# Designing a minibinder against TsaE

A β-strand offers a partner backbone hydrogen bonds, but these say little about sequence, and forming them means displacing water. A binder must therefore pair with the strand while fitting its side chains to the mixture of nonpolar and charged groups on either side. That is the problem posed by this site on TsaE, a tRNA threonylcarbamoyladenosine biosynthesis protein from a gammaproteobacterium. All structures and outcomes here are computed predictions, and none has been tested by experiment.

Target sequence: MNPSIILEKEKDTIKLGRKIAELLPKKYCGWMILLEGELGVGKTTLARAILGEFGHKGAVPSPTYTLVEPYDFPDGIIYHIDLYRVISLNEIEFLGWSDLYSGLMIIEWAEKFPALVNEADILIKLNYYSHGRACQLISISKRGSEILKSFKHDFFDLK

Starting binder, 81 residues: SEEEIEEQLEEAEERLEEMFAEGDGPGVGIFQFPLDDDNQVFIFYDVDDDDELSEDRREELIEFMLEMIREALELIYRRRQ

This is the structural model for those sequences.
Amino acid sequence: MNPSIILEKEKDTIKLGRKIAELLPKKYCGWMILLEGELGVGKTTLARAILGEFGHKGAVPSPTYTLVEPYDFPDGIIYHIDLYRVISLNEIEFLGWSDLYSGLMIIEWAEKFPALVNEADILIKLNYYSHGRACQLISISKRGSEILKSFKHDFFDLK
Amino acid sequence: SEEEIEEQLEEAEERLEEMFAEGDGPGVGIFQFPLDDDNQVFIFYDVDDDDELSEDRREELIEFMLEMIREALELIYRRRQ
């Protein structure tokens, strides 16, 4: 693995997260973004970039052990969720899952519970492959698709 | 259906081959592909600059991207059930 490439890829992940945040509606309560990928691939970096673009200034620790981290903003709340340690959906109910729909949910390790796709707006998969990295943005809902239509032009033009 | 997915994958492969035939080498790229009338996938890829993009590596990247597209199609079609 080339260390300089790792640093460049982190910057690209940050750019992607900021762009996603720019495209989200001002009224984002109830939106669900799923983040999938192996450990260390950049999911928390992506979540941190989204939160930073909304105005969060402090640390964004991985919520692997806390499970849910709320972040308050003028237009609403964003929940950063990590399902890595969750064994069953019943455990999610103890987290107050139904209350989380009042905000934007950014969910790491969502692939552990495939049924979550049915509720999602956007699915983001981060992958390594032998000679680089790839990131998939998949629209799941109509509103998710609408914001991704403009993504292609803006992101490409910034490079 | 599985036949619809295979037809879409054949179309995706043709577009990927055209895209890489137009490019001079590895780099950062974006590939967009429609999954159905309402849904789409964007694939952002980043290939190491230190390596030449040989024909074998191009084929490997295309196969990798096709598998990602297959997974996305299967996900959308399963959701319809």
């Amino acid at each position: 693995m080339n260390p300089s490439i790792i640093l460049e890829k982190e910057k690209d992940t940050i750019k992607l997260g900021r762009k996603i945040a720019e495209l989200l509606p001002k009224k984002y309560c109830g939106w669900m973004i799923l983040l999938e990928g192996e450990l260390g691939v950049g999911k928390t970096t992506l979540a941190r970039a989204i939160l930073g673009e909304f105005g969060h200034k402090g640390a964004v620790p991985s919520p692997t052990y806390t499970l849910v981290e709320p972040y308050d903003f003028p237009d609403g709340i964003i929940y950063h969720i990590d399902l890595y340690r969750v064994i069953s959906l019943n455990e999610i109910e103890f987290l107050g899952w139904s209350d989380l729909y009042s905000g934007l949910m950014i969910i790491e390790w969502a692939e552990k519970f495939p049924a979550l796709v049915n509720e999602a707006d956007i699915l983001i998969k981060l992958n390594y492959y032998s000679h680089g990295r790839a990131c998939q943005l998949i629209s799941i809902s109509k509103r998710g698709s609408e914001i991704l239509k403009s993504f292609k032009h803006d992101f490409f033009d910034l490079k | 259906s599985e036949e619809e997915i295979e037809e879409q994958l054949e179309e995706a492969e043709e577009r990927l081959e055209e895209m890489f035939a137009e490019g001079d080498g590895p780099g950062v790229g974006i590939f967009q592909f429609p999954l159905d009338d309402d849904n789409q996938v964007f694939i952002f890829y980043d290939v190491d600059d230190d390596d030449e993009l040989s024909e074998d590596r191009r084929e490997e990247l295309i196969e990798f991207m096709l598998e990602m597209i297959r997974e996305a199609l299967e996900l959308i079609y399963r959701r319809r059930q």

In the starting model, the binder's second strand pairs with TsaE from Arg133 to Ser139, and its second helix lies across the neighboring sheet. Each mutant is made from the working design, the best so far, and compared with it.

1. L61V + F64G scores below the working design. Leu61 and Phe64, in the binder's second helix, both rest against the target's Tyr129, and Phe64 also reaches Ala134. The mutant cannot be placed reliably, so its contacts are unknown. Lost nonpolar surface and the poor helix propensity of glycine are both plausible causes.

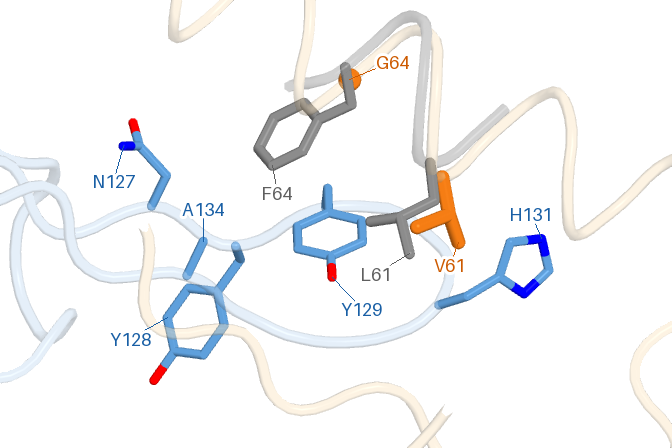
L61V + F64G near the target's Asn127, Tyr129 and Ala134, with old side chains gray, new ones orange and target residues blue. Each close-up shows one of several predicted models, with close polar atoms joined by dashes; the text goes by what most predictions agree on, which may be fewer bonds.

2. R79L brings a predicted gain. Near the end of the same helix, Arg79 touches the target's Ile140 and hydrogen-bonds to its backbone. Leucine gives up that bond but contacts Val117, Asn118 and Ile140, a largely nonpolar patch that probably suits it better than a charged group. Elsewhere, the binder's Asp48 gains a salt bridge to TsaE's Lys9. Leu79 is carried forward.

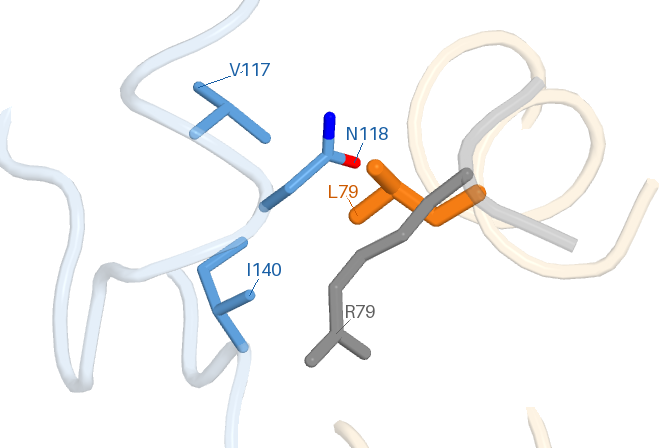
R79L beside the target's Val117, Asn118 and Ile140.

3. M68E gives a predicted loss. Met68, in the second helix, covers the target's Ala134 and Gln136. Glutamate forms a salt bridge with TsaE's Lys125 and a hydrogen bond with Asn127, but loses the Ala134 contact and a hydrogen bond to Gln136. The new polar pairs apparently do not repay the lost packing and the cost of stripping water from a carboxylate.

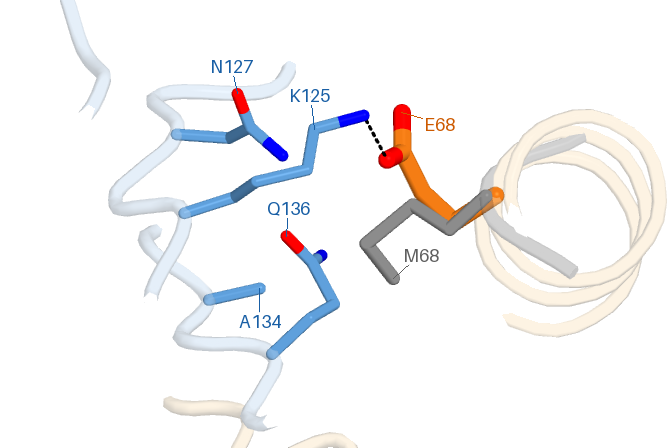
M68E among the target's Lys125, Asn127, Ala134 and Gln136.

4. D46Y scores level with the working design. Asp46, on the pairing strand, lies near a like charge, the target's Asp12. Tyrosine removes that repulsion, lies against Lys9 and Arg133, and keeps the backbone bond to Arg133. It also removes a charge complementary to those basic residues, so the effects may cancel. Asp46 stays.

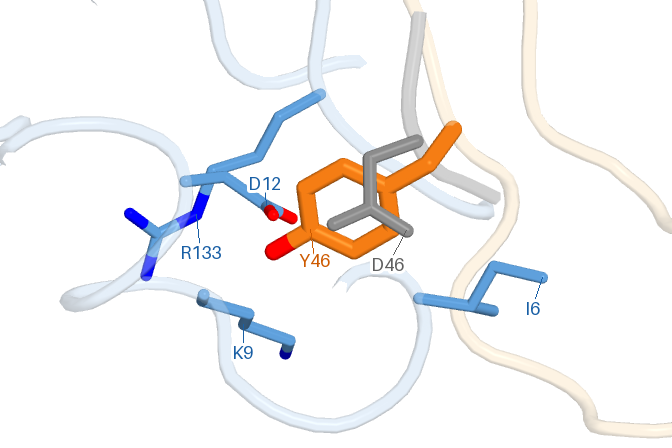
D46Y with the target's Lys9, Asp12 and Arg133.

5. For N39Q + Q40N, the prediction is a loss. At the start of the pairing strand, Gln39 trades contact with the target's Ser139 for a hydrogen bond to the Ile140 backbone. The shorter Asn40 keeps its bonds to Ser139 but loses the one to the Ser145 backbone, and the binder's Val41 loses contact with TsaE's Ile138. This comparison alone cannot separate the two changes.

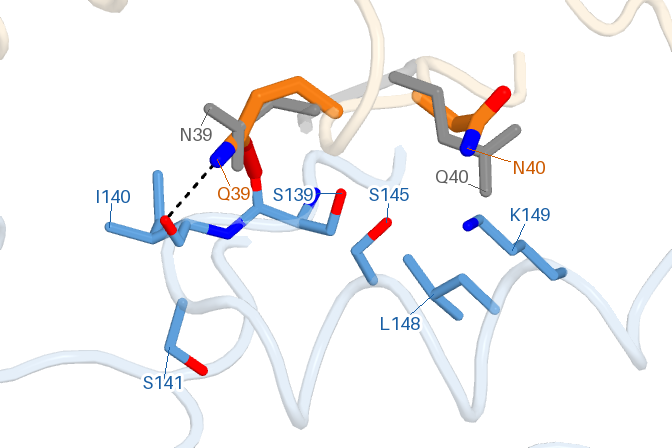
N39Q + Q40N near the target's Ser139, Ile140 and Ser145.

6. I30V leaves the prediction essentially unchanged. Ile30, on the binder's first strand, touches the target's Phe155 and Phe156, whereas valine meets His153. Either branched side chain seems adequate here, and Ile30 is retained.

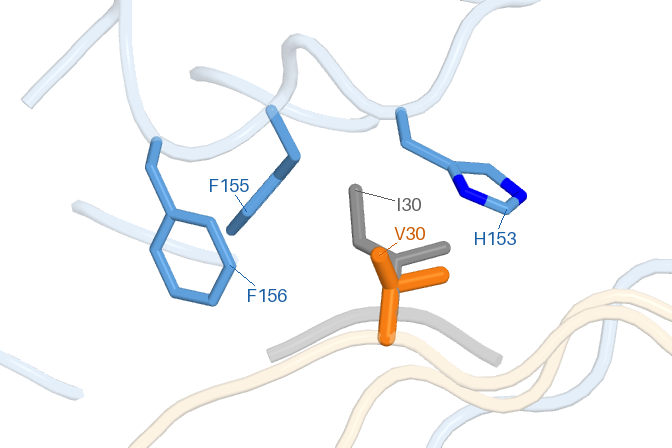
I30V beside the target's His153, Phe155 and Phe156.

7. N39Q scores about even with the working design and is not adopted. Gln39 keeps contact with the target's Ser139 and adds a hydrogen bond to the Ile140 backbone, to no evident benefit. Since this change is neutral alone, the loss in mutant 5 probably comes from Q40N or from the combination.

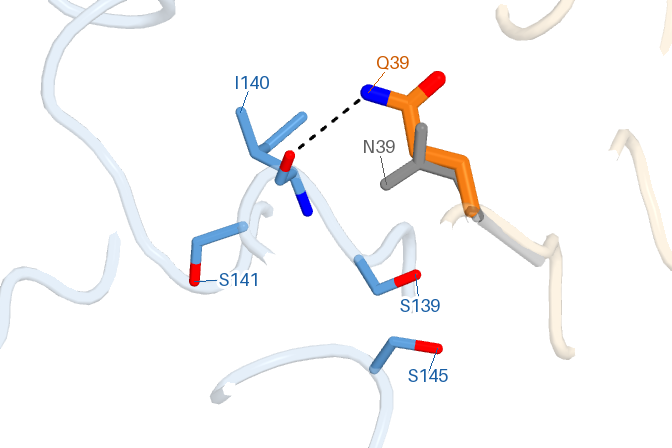
N39Q next to the target's Ser139 and Ile140.

8. N39S + L75V yields neither a predicted gain nor a loss. Ser39 replaces packing against the target's Ser139 with a hydrogen bond to its backbone. In the second helix, Leu75 contacts TsaE's Val117, which the shorter valine only grazes. Unless the effects offset each other, both positions tolerate some trimming. Neither change is kept.

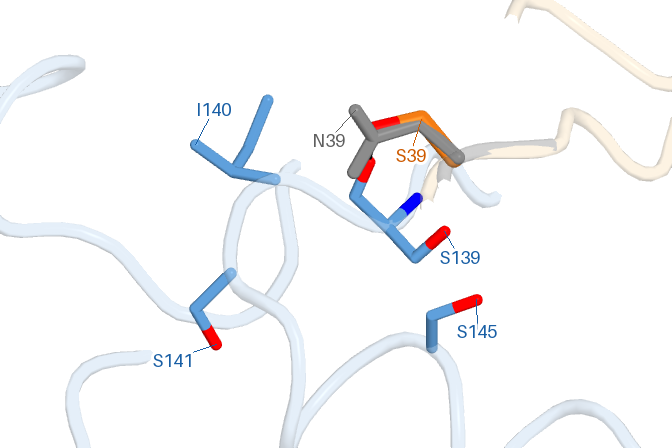
N39S near the target's Ser139 and Ile140.

9. N39H + Q40I scores above the working design. His39 moves its contact from the target's Ser139 to Ile140 and hydrogen-bonds to that residue's backbone. Ile40 keeps the strand bonds to Ser139 and exchanges a bond to Ser145 for packing against Leu148 and Lys149. Isoleucine favors β-structure and can cover both leucine and the hydrocarbon stem of lysine, which may help, though neither change is tested alone. The binder's Asp46 also gains salt bridges to TsaE's Lys9 and Arg133. Both changes are carried forward.

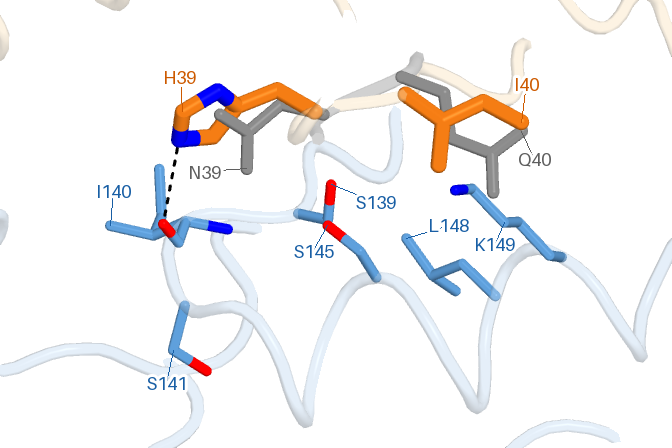
N39H + Q40I with the target's Ser139, Ile140, Leu148 and Lys149.

10. I76G + L79P produces a large predicted loss. At the end of the second helix, Ile76 only brushes the target's Ile138 to Ile140, while Leu79 rests on Ile140. No dependable placement emerges for the mutant. Glycine is flexible and proline lacks the amide hydrogen that a helix needs, so the pair may unravel this turn as well as remove nonpolar surface.

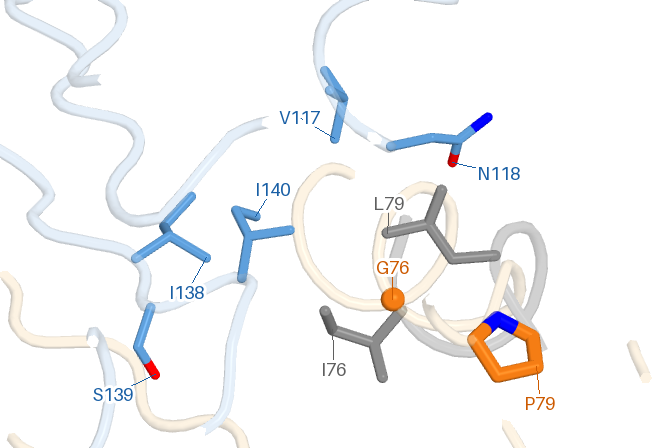
I76G + L79P near the target's Val117, Ile138 and Ile140.

11. F42V + Y45N falls far below the working design. Both lie on the pairing strand. Val42 keeps the backbone bond to the target's Leu137 but loses the contact that Phe42 makes with Phe151. Position 45 has little contact with TsaE before or after. The binder shifts, and its Asp46 loses the salt bridge to TsaE's Arg133. Lost aromatic packing is a likely cause, although asparagine may also weaken the strand.

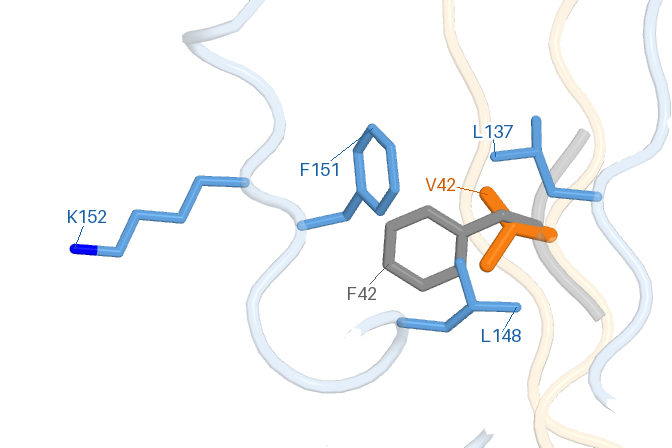
F42V facing the target's Leu137, Leu148 and Phe151.

12. With V41F + D48Q comes a large predicted loss. Phe41 touches the same target residues as valine, Gln136 and Ile138. In the loop after the strand, Gln48 keeps the backbone bond to TsaE's His131 but loses the packing there and the salt bridge to Lys9. The binder's Asp46 loses its bridge to that lysine too. Leaving the lysine without these partners may be costly, but the bulky ring at 41 could contribute.

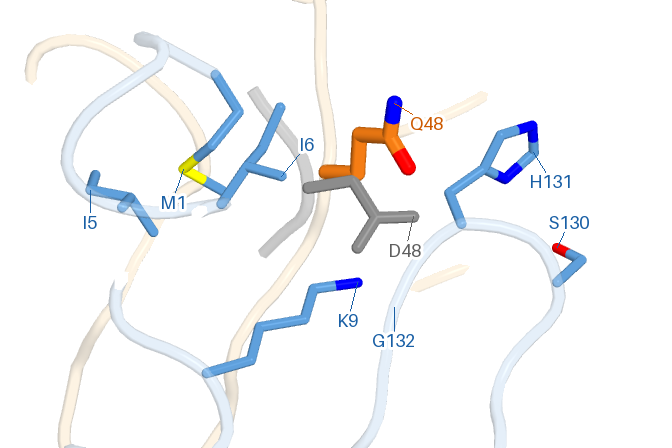
D48Q near the target's Lys9 and His131.

13. E60Y + A72S scores below the working design. Both sit in the second helix. Glu60 hydrogen-bonds to the target's Ser130 and His131, whereas tyrosine only leans against Tyr129 and His131. Ser72 keeps alanine's contact with TsaE's Ile138 and adds a bond to Gln136, while the binder's Asp46 loses both salt bridges. The forfeited polar contacts, or serine's weaker helix propensity, could account for the result.

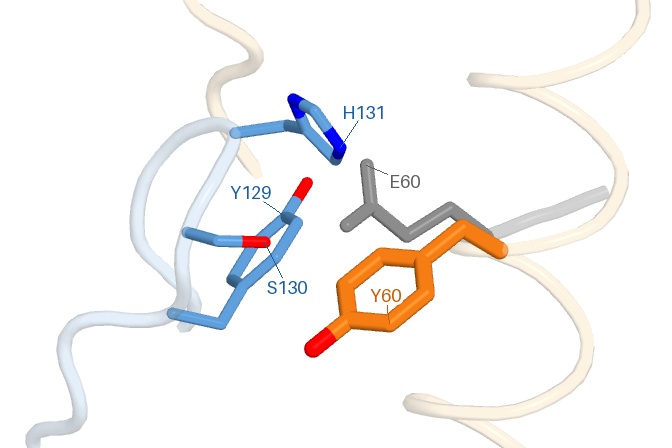
E60Y beside the target's Tyr129, Ser130 and His131.

14. I43V causes a large predicted loss. Ile43, in the middle of the pairing strand, lies against the target's Gln136, which valine scarcely reaches. The binder's Asp46 also loses its bonds to TsaE's Lys9, although a few contacts appear elsewhere. These differences hardly explain so large an effect from one methylene group; Ile43 may also support the binder's own fold.

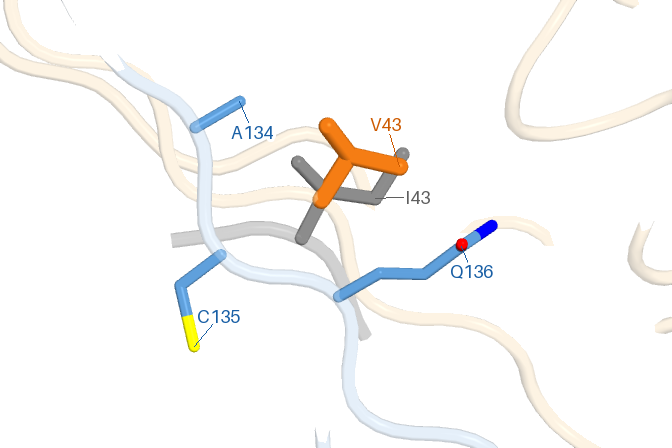
I43V over the target's Ala134, Cys135 and Gln136.

15. D38E + H39L scores far below the working design. Glu38, in the loop before the strand, loses the backbone hydrogen bond that Asp38 makes to the target's Ser145. The binder shifts: Leu39 abandons histidine's contacts with TsaE's Ile140 and takes over those with Ser139, Leu148 and Lys149, displacing the binder's Ile40. This suggests that a second aliphatic residue here can pull the strand out of register, though the loop change may share the blame.

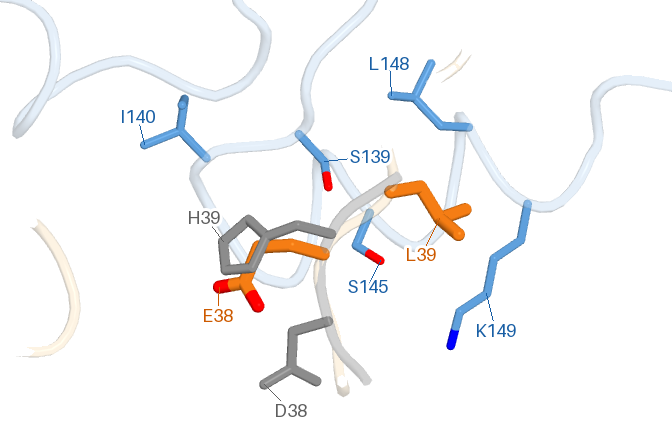
D38E + H39L near the target's Ser139, Leu148 and Lys149, with the old binder laid onto the new pose.

16. F44L + D46N results in a large predicted loss. Leu44 keeps the strand bond to the target's Cys135 but exchanges the ring's contacts with Asp12, Cys135 and Leu158 for contact with Phe156. Asn46 loses the salt bridges to TsaE's Lys9 and Arg133 and the backbone pairing with Arg133, bonding to Tyr129 instead. Tyrosine was tolerated at 46 in an earlier design, so lost charge may matter less than the broken pairing or the smaller residue at 44.

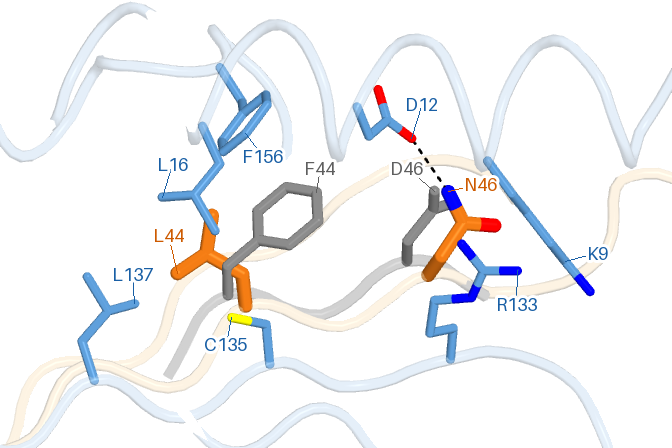
F44L + D46N among the target's Lys9, Asp12, Arg133, Cys135 and Phe156.

17. I43V + V47L ends far below the working design. Val43 again makes little contact with the target's Gln136. At the end of the strand, Leu47 reaches TsaE's Tyr129, which valine only skims, while the binder's Ile40 loses contact with the target's Leu148. I43V alone gives a large loss, so V47L need not be harmful, but it provides no rescue.

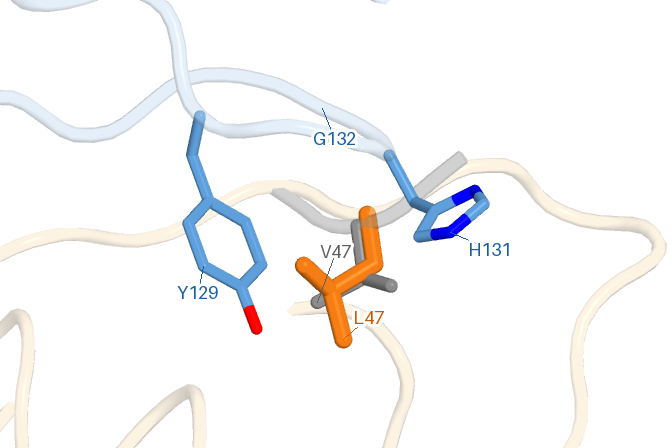
V47L near the target's Tyr129, His131 and Gly132.

18. V41M + F64V delivers a predicted gain. Met41 lies across the target's Gln136 and Ile138, as valine does. Val64 keeps contact with TsaE's Tyr129 but gives up the ring's reach to Asn127 and Ala134. Elsewhere, the binder's Phe44 meets the target's Leu137, and its Asp48 meets Ile5. The local contacts do not explain the gain; a flexible methionine and a smaller residue at 64 may let strand and helix settle better. Both changes are carried forward.

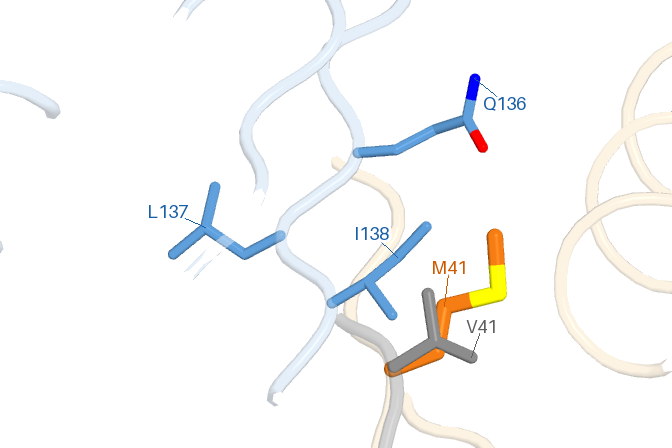
V41M over the target's Gln136, Leu137 and Ile138.

19. V64F + M68E registers a predicted loss. Phe64 recovers contact with the target's Asn127 and Ala134. Glu68 again gives up Ala134 for a salt bridge to TsaE's Lys125, which the binder's Glu71 also engages. The result agrees with the loss from M68E alone, so it cannot establish whether valine is better than phenylalanine at 64.

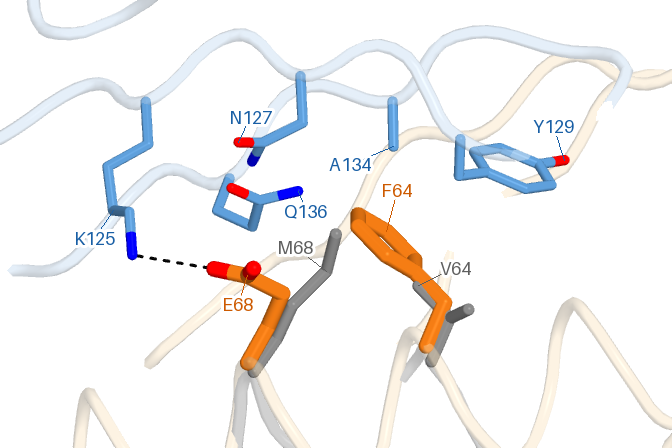
V64F + M68E with the target's Lys125, Asn127, Tyr129, Ala134 and Gln136.

The best design overall is mutant 18, which carries N39H + Q40I + V41M + F64V + R79L. It scores far above the starting binder, and its interface is predicted with confidence.

Final sequence: SEEEIEEQLEEAEERLEEMFAEGDGPGVGIFQFPLDDDHIMFIFYDVDDDDELSEDRREELIEVMLEMIREALELIYRLRQ

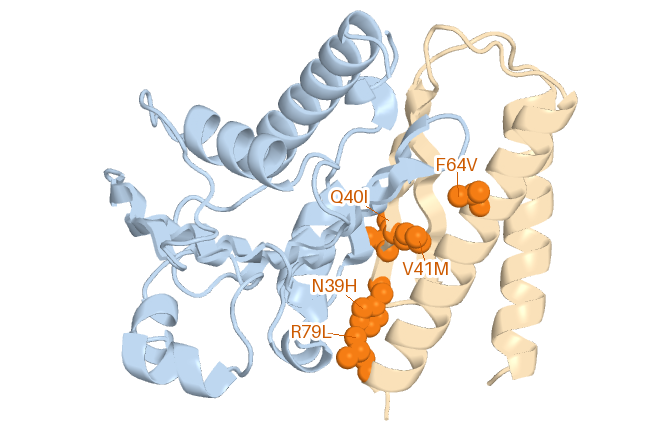
The final complex, with TsaE pale blue, the binder pale orange and side chains that differ from the start as orange spheres.

The predictions favor a binder whose positions 40, 42, 44, 46 and 48 pair through their backbones with TsaE's Ser139, Leu137, Cys135, Arg133 and His131. Along this strand, the best model has isoleucine at 40 against the target's Leu148 and Lys149, and phenylalanines at 42 and 44 against the nonpolar surface around Phe151. Isoleucine at 43 is strongly preferred to valine. Position 39 accepts several polar residues, and methionine fits at 41. Aspartates at 46 and 48 complement the target's Lys9, although 46 also tolerated tyrosine.

On the binder's helix, the models favor nonpolar residues at 61 and 64 against TsaE's Tyr129, methionine at 68 over Ala134, and leucine at 79 by Ile140, with Glu60 bonding to Ser130 and His131. They disfavor glutamate at 68 even though it forms a salt bridge. Other changes to avoid, each seen only in combination, are glycine or proline in the helix, smaller residues at 42 and 44, leucine at 39, and removal of the charge at 48.